# Reading a mixed-charge helical patch: an antibody against NusB

Some epitopes offer one dominant feature, such as a greasy pocket or a strongly charged groove. This one offers a bit of everything. Acidic and basic side chains sit close together on helices, with aromatic and aliphatic surface between them and a proline-containing loop at the edge. A binder has to bury the greasy parts while giving each charge a suitable partner, and a side chain that suits one spot may be wrong a few ångströms away.

The target is the transcription antitermination protein NusB from Chromobacterium violaceum, a bacterial factor that helps RNA polymerase read through termination signals.

Target sequence: MKTARRRAREFAVQGIYEWELNPDRPASLIEKHLRENEYFAKADEALFRSILYGVLKDVELLSAQVGRYYERAEDEVSPVERAVLLMAALELTQSPETPYPVIINEAIEITKTFGGTDGHKFVNGVLDKLAAEVRGDEVLAQKQRRKQD

The binder is an antibody Fv, with a heavy chain (HC) and a light chain (LC). Residues are numbered sequentially along each chain, so the numbers may differ from standard antibody schemes.

Starting design: VH: EVQLQESGPSLVKPSQTLSLTCSVTGDSVTSRSWSWIRKFPGNKLEYMGYISYGGSTYYHPSLKSRISITRDTSKNQYYLQLNSVTTEDTATYYCASLKLGVWGAGTTVTVSS VL: DIVLTQSPATLSVTPGDSVSLSCRASQSVLMDLHWYQQKSHESPRLLIKYAVFRMSGIPSRFSGSGSGTDFTLSINSVETEDFGMYFCQQGSSDPVTFGGGTKLEIK

Predicted structure:
């Protein structure tokens, strides 16, 4: 049972993946292609556009942010893993209203859906470090809350 | 930081070939698509074409018979060649990456006898 | 070719006024509409990418809205450095096309 927001994130990852395969493809043609899917109407359209176009606007910045934490060679990061990491980096840096544990959980689950074996462990490791960097206050507050429980 | 700089003649006679160079720094000329755009007197912008990261070209249909865009990876440059110019080709010429939103300073070319 | 029609051709305003510049596409470009500023003797500066995304370093008084065929660039409280030409550009289909521009000038 997928939520409208999960569907939006999945379509956005697919769109980022399509862009990776052909970076010259117009972003609007990527959206038009994704809208041909019968389930696109069930997705949160505003969230989908925010992620897809936001990532494509800032691909170089977002790539540098996640790349600091790769424990693999750059060419060993799959296009699916890279697409998910770019989406999560966008949300971590530009969507403070979404808690970082939600962002990381969505990235892990989408990696399980589209990725190969164990890709989600790699994604989790990169995003834990990125969240500590760009959401430091929220990460500290979450740790303090856990200690008081 | 990606930077683009146009160079070439400021005056070309009618029927001659206009040749311009764009020097790219801060990025490889093979890493993305690079465009040529011109601005006519009266502030009208015309997209002329691009060379893709893989070396394929696109040319505006109105220019297709006269235009050539090429590159030299060893010099990290790409080039515009516009044949058989007329006074209507008088414009400021820019090299650009539209994806990055980065433009060169522009070079004004006058076509006059 | 996708035609982009910008209106008005000229806006004469006093610093401190708020303005809206229009760009209309002859067919839908979804979000593939971008806004540039060009001041005298300068190259174009990308302000807004994909209709609504302000580029890094662009003042928050600039904002973009719209999708499909109707787009607006808004400047809240115009400053003296904002006078110049404004262009929209579509990237949805080849050839890439630009609007005719709006000149923002001091009244």
């Amino acid at each position: 049972m997928k939520t409208a927001r999960r569907r939006a994130r999945e379509f956005a990852v697919q769109g980022i993946y399509e862009w990776e395969l052909n970076p010259d493809r117009p972003a609007s043609l990527i959206e038009k292609h994704l809208r041909e899917n019968e389930y696109f109407a069930k997705a949160d359209e505003a969230l989908f556009r925010s992620i897809l176009y936001g990532v494509l606007k800032d691909v170089e910045l977002l790539s540098a942010q996640v790349g600091r934490y790769y424990e693999r060679a750059e060419d060993e990061v799959s296009p699916v893993e890279r697409a998910v990491l770019l989406m999560a980096a966008l949300e971590l840096t530009q969507s403070p209203e979404t808690p970082y544990p939600v962002i990381i959980n969505e990235a892990i689950e989408i990696t399980k859906t589209f990725g190969g074996t164990d890709g989600h462990k790699f994604v989790n490791g990169v995003l834990d470090k990125l969240a500590a960097e760009v959401r430091g206050d929220e990460v500290l507050a979450q740790k303090q809350r856990r200690k008081q429980d | 930081e990606v930077q683009l700089q146009e160079s070439g003649p400021s005056l070309v006679k009618p029927s001659q070939t206009l040749s311009l160079t764009c020097s790219v720094t801060g990025d490889s000329v093979t890493s993305r698509s690079w465009s040529w755009i011109r601005k006519f007197p009266g502030n009208k912008l015309e997209y002329m074409g691009y060379i893709s990261y893989g070396g394929s070209t696109y040319y505006h249909p109105s220019l297709k018979s006269r235009i050539s865009i090429t590159r030299d990876t060893s010099k990290n440059q790409y080039y515009l060649q516009l044949n058989s110019v007329t006074t209507e080709d008088t414009a400021t010429y820019y090299c650009a990456s539209l994806k990055l939103g980065v433009w060169g300073a522009g070079t004004t070319v006058t076509v006059s006898s | 070719d996708i035609v982009l029609t910008q209106s008005p051709a000229t806006l004469s305003v006093t610093p401190g006024d708020s303005v809206s510049l229009s760009c209309r596409a002859s067919q839908s470009v979804l979000m593939d509409l971008h806004w540039y500023q060009q001041k005298s003797h300068e190259s174009p500066r990308l302000l807004i990418k994909y209709a609504v995304f302000r580029m890094s370093g662009i003042p928050s008084r600039f904002s973009g809205s719209g999708s499909g065929t109707d787009f607006t660039l808004s400047i809240n409280s115009v400053e003296t450095e904002d006078f110049g030409m404004y262009f929209c550009q579509q990237g949805s289909s080849d050839p890439v096309t630009f609007g005719g521009g709006t000149k923002l000038e001091i009244k």

Everything below, structures and outcomes alike, comes from a model's predictions; none of it has been measured in a laboratory.

In the starting model, the heavy chain faces the target's loop at Pro23 and Asp24 and reaches Glu60. The light chain covers the helical surface from Ala27 to Lys32 and from Arg49 to Lys57. Each mutant is built on the working design, meaning the best one so far, and compared with it.

## The two CDR3 loops

The first mutant is HC K99Q / LC S92D. It is predicted to stabilize the complex, and both edits are carried forward. In the starting design, HC Lys99 hydrogen-bonds to the backbone of the target's Pro23, while LC Ser92 hydrogen-bonds to the target's Ser28. After the edits, HC Gln99 makes only marginal contact with the target's Trp19. LC Asp92 keeps the hydrogen bond to Ser28 and adds a salt bridge with the target's Lys32. That new charge pair is a plausible source of the gain, but the edits came together, so neither can be given the credit.

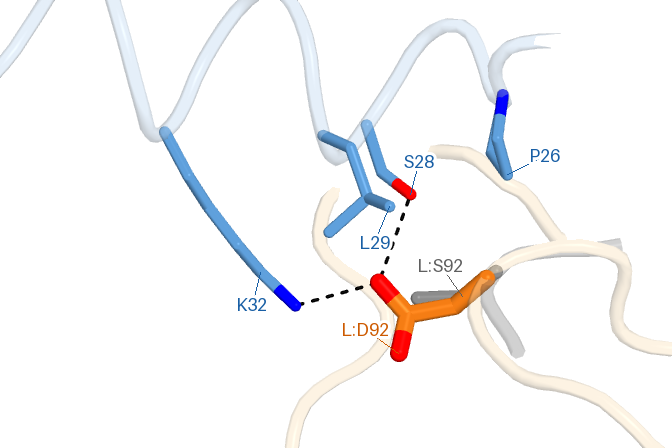
LC S92D, with the old side chain in gray, the new one in orange and the target's Pro26, Ser28, Leu29 and Lys32 in blue. Here and below, any dashes link polar atoms that lie close in one sampled model; the text counts only contacts that most of the models share.

## The CDR2 loops, heavy and light

HC S52L is next, and it is predicted to destabilize the complex, so the working design keeps its serine. HC Ser52 sits in CDR-H2, where it only grazes the target's Asp24. Leucine makes more contact, packing against that same residue. More contact is not always better contact: a likely reason for the loss is that a greasy side chain offers nothing to a charged carboxylate.

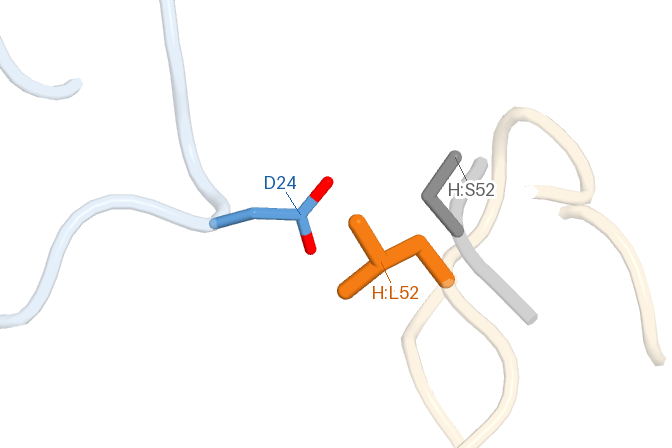
HC S52L beside the target's Asp24.

On the other chain, LC F53E is predicted to destabilize the complex strongly, and it is dropped. LC Phe53, in CDR-L2, lies against the target's Tyr53, Gly54 and Lys57. Glutamate might seem a reasonable partner for that lysine, yet the model finds no placement for the mutant that it trusts, so its contacts cannot be read. The likely cost is the aromatic surface that covered the tyrosine and glycine.

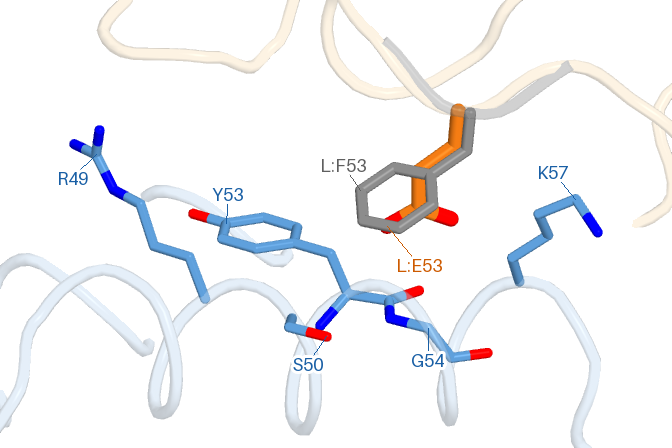
LC F53E, laid onto the earlier design's pose, near the target's Arg49, Ser50, Tyr53, Gly54 and Lys57.

LC F53T puts a small, uncharged side chain at the same position. It too is predicted to destabilize the complex strongly, and phenylalanine stays. Again the model settles on no reliable pose. Threonine brings no negative charge, so charge alone cannot account for both failures. What glutamate and threonine share is the loss of the aromatic ring, which fits the inference that this spot needs broad, greasy cover.

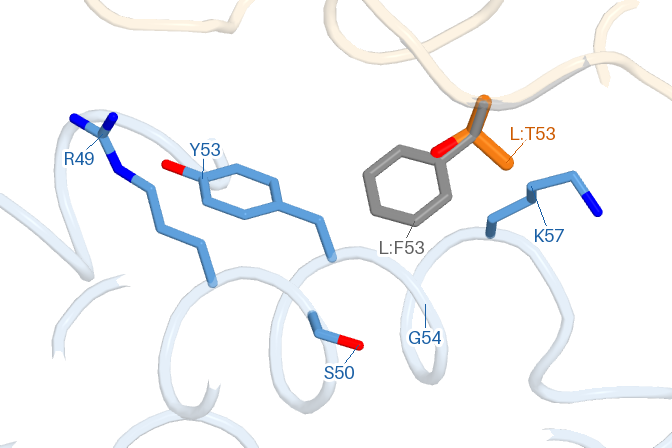
LC F53T, laid onto the earlier design's pose, near the target's Arg49, Ser50, Tyr53, Gly54 and Lys57.

## CDR-H1 and its neighbours

HC S33N swaps one polar side chain for a larger one in CDR-H1. The mutant is predicted to destabilize the complex, and the serine is retained. HC Ser33 hydrogen-bonds to the target's Asp24, and HC Asn33 does the same. The listed contacts therefore don't explain the drop, and a preserved hydrogen bond is no guarantee of a preserved interface.

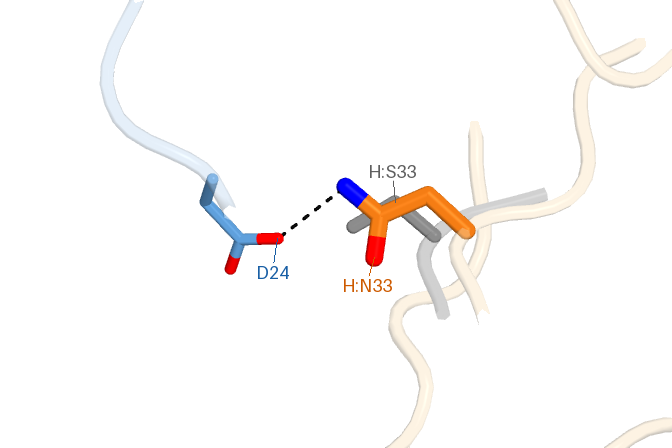
HC S33N beside the target's Asp24.

The pair HC S52N / LC Y50D changes both CDR2 loops at once. It is predicted to destabilize the complex strongly, and neither edit is kept. HC Ser52 had little to lose, with its slight contact to the target's Asp24. LC Tyr50 had much more, since it packs on the target's Ala27, Tyr53, Leu56 and Lys57. No dependable pose emerges for the mutant. Replacing a large aromatic side chain with a small charged one on this mostly greasy surface is the more obvious suspect, but the pair cannot separate the two effects.

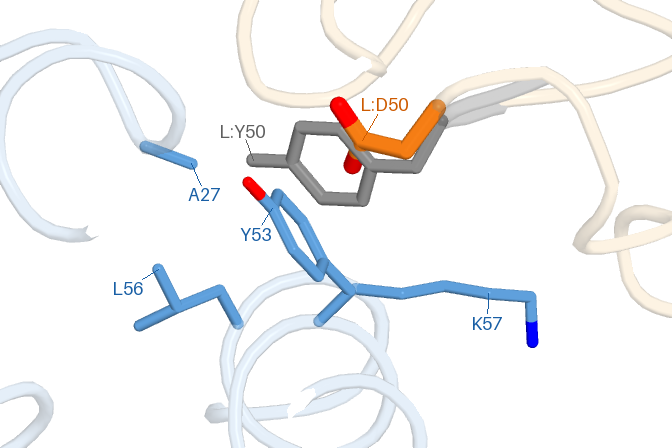
LC Y50D, laid onto the earlier design's pose, near the target's Ala27, Tyr53, Leu56 and Lys57.

HC R32T returns to CDR-H1, and this mutant is predicted to destabilize the complex, leaving arginine in place. HC Arg32 forms a salt bridge with the target's Glu60, whereas HC Thr32 has no lasting contact with the target. Elsewhere, HC Gln99 picks up a hydrogen bond to the backbone of the target's Leu56, which evidently does not make up the difference. The simplest inference is that Glu60 is left without its positively charged partner.

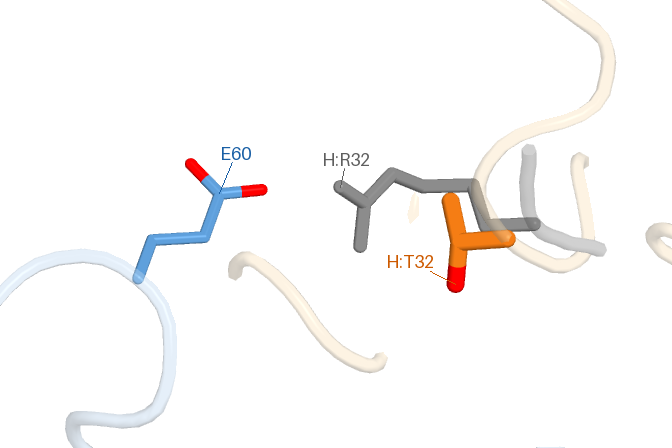
HC R32T near the target's Glu60.

## CDR-L3 at Ser28 and Lys32

LC D92P tests the aspartate introduced earlier. It is predicted to destabilize the complex strongly, so LC Asp92 remains. The hydrogen bond to the target's Ser28 and the salt bridge with Lys32 both vanish, and LC Pro92 packs on the target's Pro26 instead. Proline has neither the charge nor the polar side chain needed to replace those interactions, a likely reason for the loss.

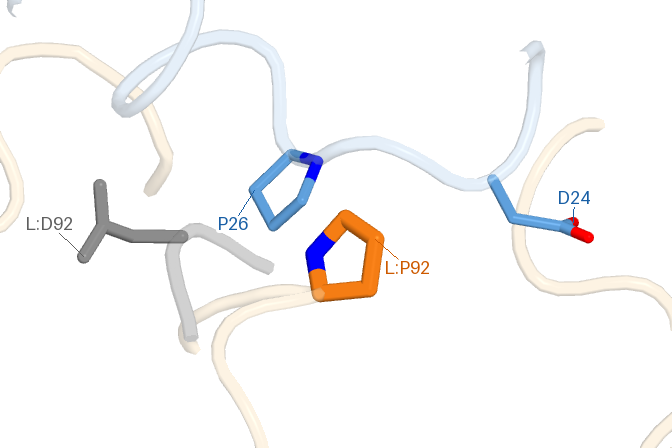
LC D92P near the target's Asp24 and Pro26, with the old binder laid onto the new pose.

LC D92E is a gentler change, keeping the negative charge and lengthening the side chain by one carbon. It is nevertheless predicted to destabilize the complex strongly, and aspartate stays again. The model gives no trustworthy pose, so the fate of the Ser28 and Lys32 contacts is unknown. Since the charge is the same, the extra length is the likely problem: here a negative charge alone does not seem to be enough.

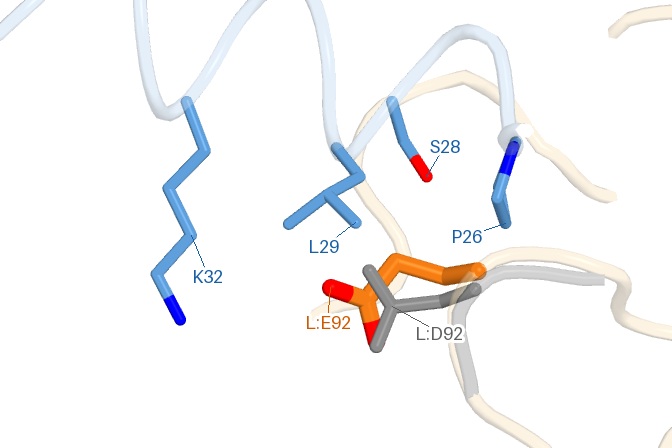
LC D92E near the target's Pro26, Ser28, Leu29 and Lys32.

## Position 53 on both chains

HC Y53Q / LC F53W edits residues that share a number but sit on different chains. The mutant is predicted to destabilize the complex strongly, and both original residues stay. In the working design, HC Tyr53 packs on the target's Pro23 and Asp24 and hydrogen-bonds to Asn22; HC Gln53 only skims Pro23 and Asp24. LC Trp53, by contrast, retains the contacts of phenylalanine with the target's Tyr53, Gly54 and Lys57, and adds Ser50. The contacts point towards the heavy-chain edit as the source of the loss, but with both made together that remains a suspicion. Nor does the result show that tryptophan is welcome.

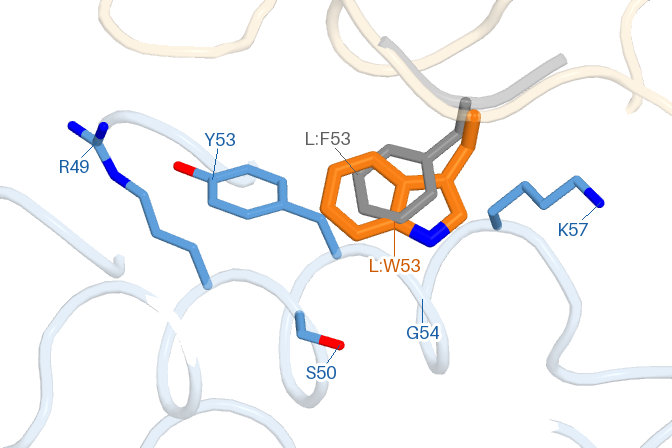
LC F53W near the target's Arg49, Ser50, Tyr53, Gly54 and Lys57.

## CDR-L1 along the Ser28 edge

LC V29Q alters a residue that hardly meets the target, with only a slight touch at Ser28. Even so, it is predicted to destabilize the complex strongly, and valine is kept. The mutant has no pose worth reading, and the old contacts don't explain so large an effect. Putting a polar side chain where a greasy one sat may disturb the antibody's own loop, though that is only an inference.

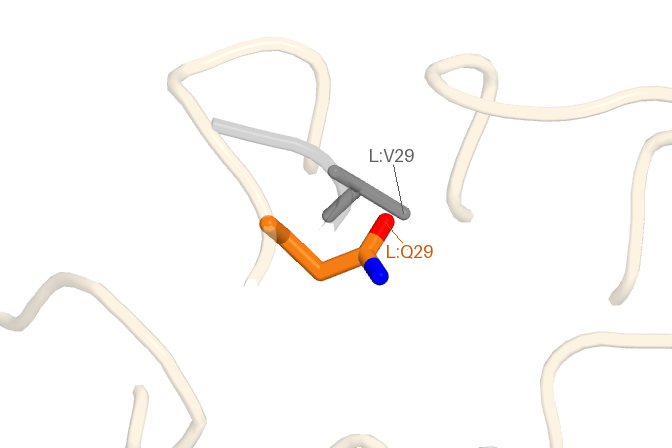
LC V29Q, with no target residue close enough to be drawn.

LC D32E, a little further along the same loop, is predicted to stabilize the complex and becomes part of the working design. LC Asp32 hydrogen-bonds to the target's Ser28 and to the backbone of Ala27 and Ser28, and packs on Ser28. LC Glu32 keeps all of this and also packs on the target's Pro26. The longer side chain may simply cover more surface while preserving the polar contacts. The same swap failed at LC position 92, so side-chain length has to be judged place by place.

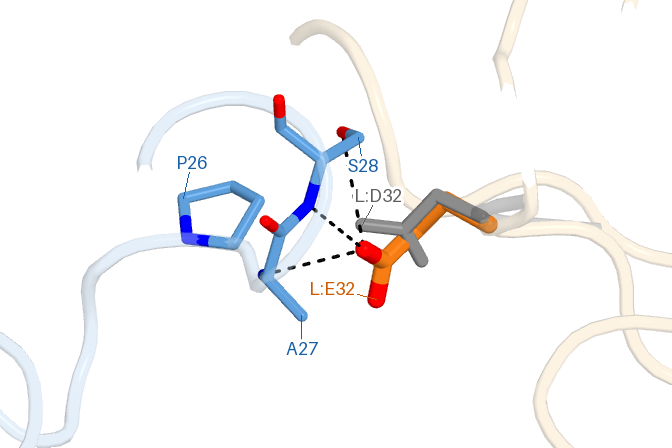
LC D32E near the target's Pro26, Ala27 and Ser28.

LC V29I goes back to the valine, this time with another greasy side chain. It is predicted to leave the stability of the complex about the same, so the working design does not change. LC Ile29 grazes the target's Ser28 just as valine did. LC Glu32 loses its packing on Pro26 in this model, yet the outcome hardly moves, which suggests that this contact is not decisive. Beside the glutamine result, it fits the idea that position 29 prefers a greasy side chain.

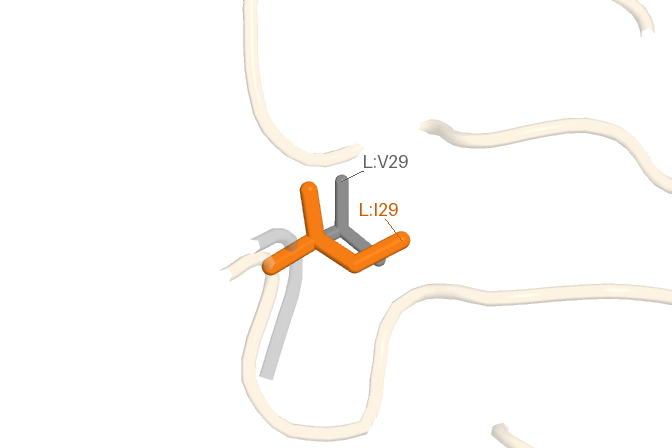
LC V29I, with no target residue close enough to be drawn.

## The heavy chain between Asp24 and Glu60

HC Y53R revisits CDR-H2 with a single edit. It is predicted to stabilize the complex, and arginine is carried forward. HC Tyr53 packed on the target's Pro23 and Asp24. HC Arg53 keeps that packing and adds a salt bridge with Asp24. A positive charge facing an acidic residue, with no packing given up, is a plausible reason for the gain.

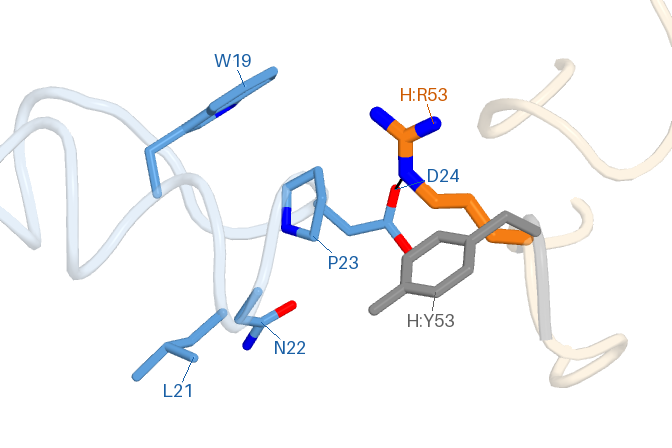
HC Y53R near the target's Trp19, Leu21, Asn22, Pro23 and Asp24.

HC R32Y gives position 32 an aromatic side chain. The mutant is predicted to destabilize the complex strongly, and HC Arg32 stays. HC Tyr32 still engages the target's Glu60, through a hydrogen bond and packing, but the salt bridge is gone. HC Asp27 also comes close to Glu60, setting two negative charges near each other. As with threonine, the likely loss is the positive charge, which touching Glu60 in other ways does not replace.

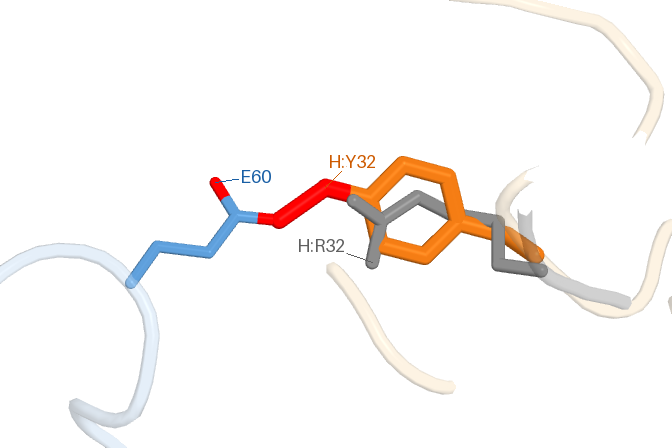
HC R32Y near the target's Glu60.

## The design that emerges

The best design is therefore the one carrying HC Y53R / HC K99Q / LC D32E / LC S92D. Compared with the start, it is predicted to stabilize the complex strongly, and the model is confident in its interface.

Final design: VH: EVQLQESGPSLVKPSQTLSLTCSVTGDSVTSRSWSWIRKFPGNKLEYMGYISRGGSTYYHPSLKSRISITRDTSKNQYYLQLNSVTTEDTATYYCASLQLGVWGAGTTVTVSS VL: DIVLTQSPATLSVTPGDSVSLSCRASQSVLMELHWYQQKSHESPRLLIKYAVFRMSGIPSRFSGSGSGTDFTLSINSVETEDFGMYFCQQGDSDPVTFGGGTKLEIK

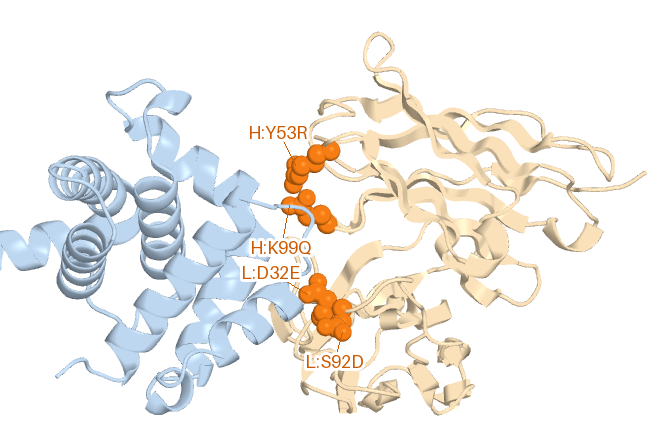
The whole final complex, with the target in pale blue, the binder in pale orange and the side chains that differ from the start as orange spheres.

## What this target wants from a binder

On the heavy chain, the predictions favor positive charge opposite the target's acids: arginine at position 32 for Glu60, and arginine at 53 for Asp24. Neither threonine nor tyrosine replaces the first. Serine is the better choice at 33, where asparagine keeps the hydrogen bond but still loses ground, and at 52, where leucine does worse; asparagine at 52 was seen only alongside another edit. Glutamine at 99 is acceptable in the final design, but its own effect is unknown.

On the light chain, they favor broad aromatic cover over the target's Tyr53, Gly54 and Lys57. Phenylalanine at 53 should not give way to glutamate or threonine, and tryptophan remains unresolved. Tyrosine at 50 is probably worth keeping too, though its only test was in a pair. Near Ser28 and Lys32, they favor acidic side chains of particular lengths: glutamate at 32 and aspartate at 92. Position 29 should stay greasy, even though it scarcely touches the target.

What to avoid follows from the same pattern: trading aromatic cover for small or charged side chains, removing a charge that has a partner, and assuming that a swap which helps at one position will help at another.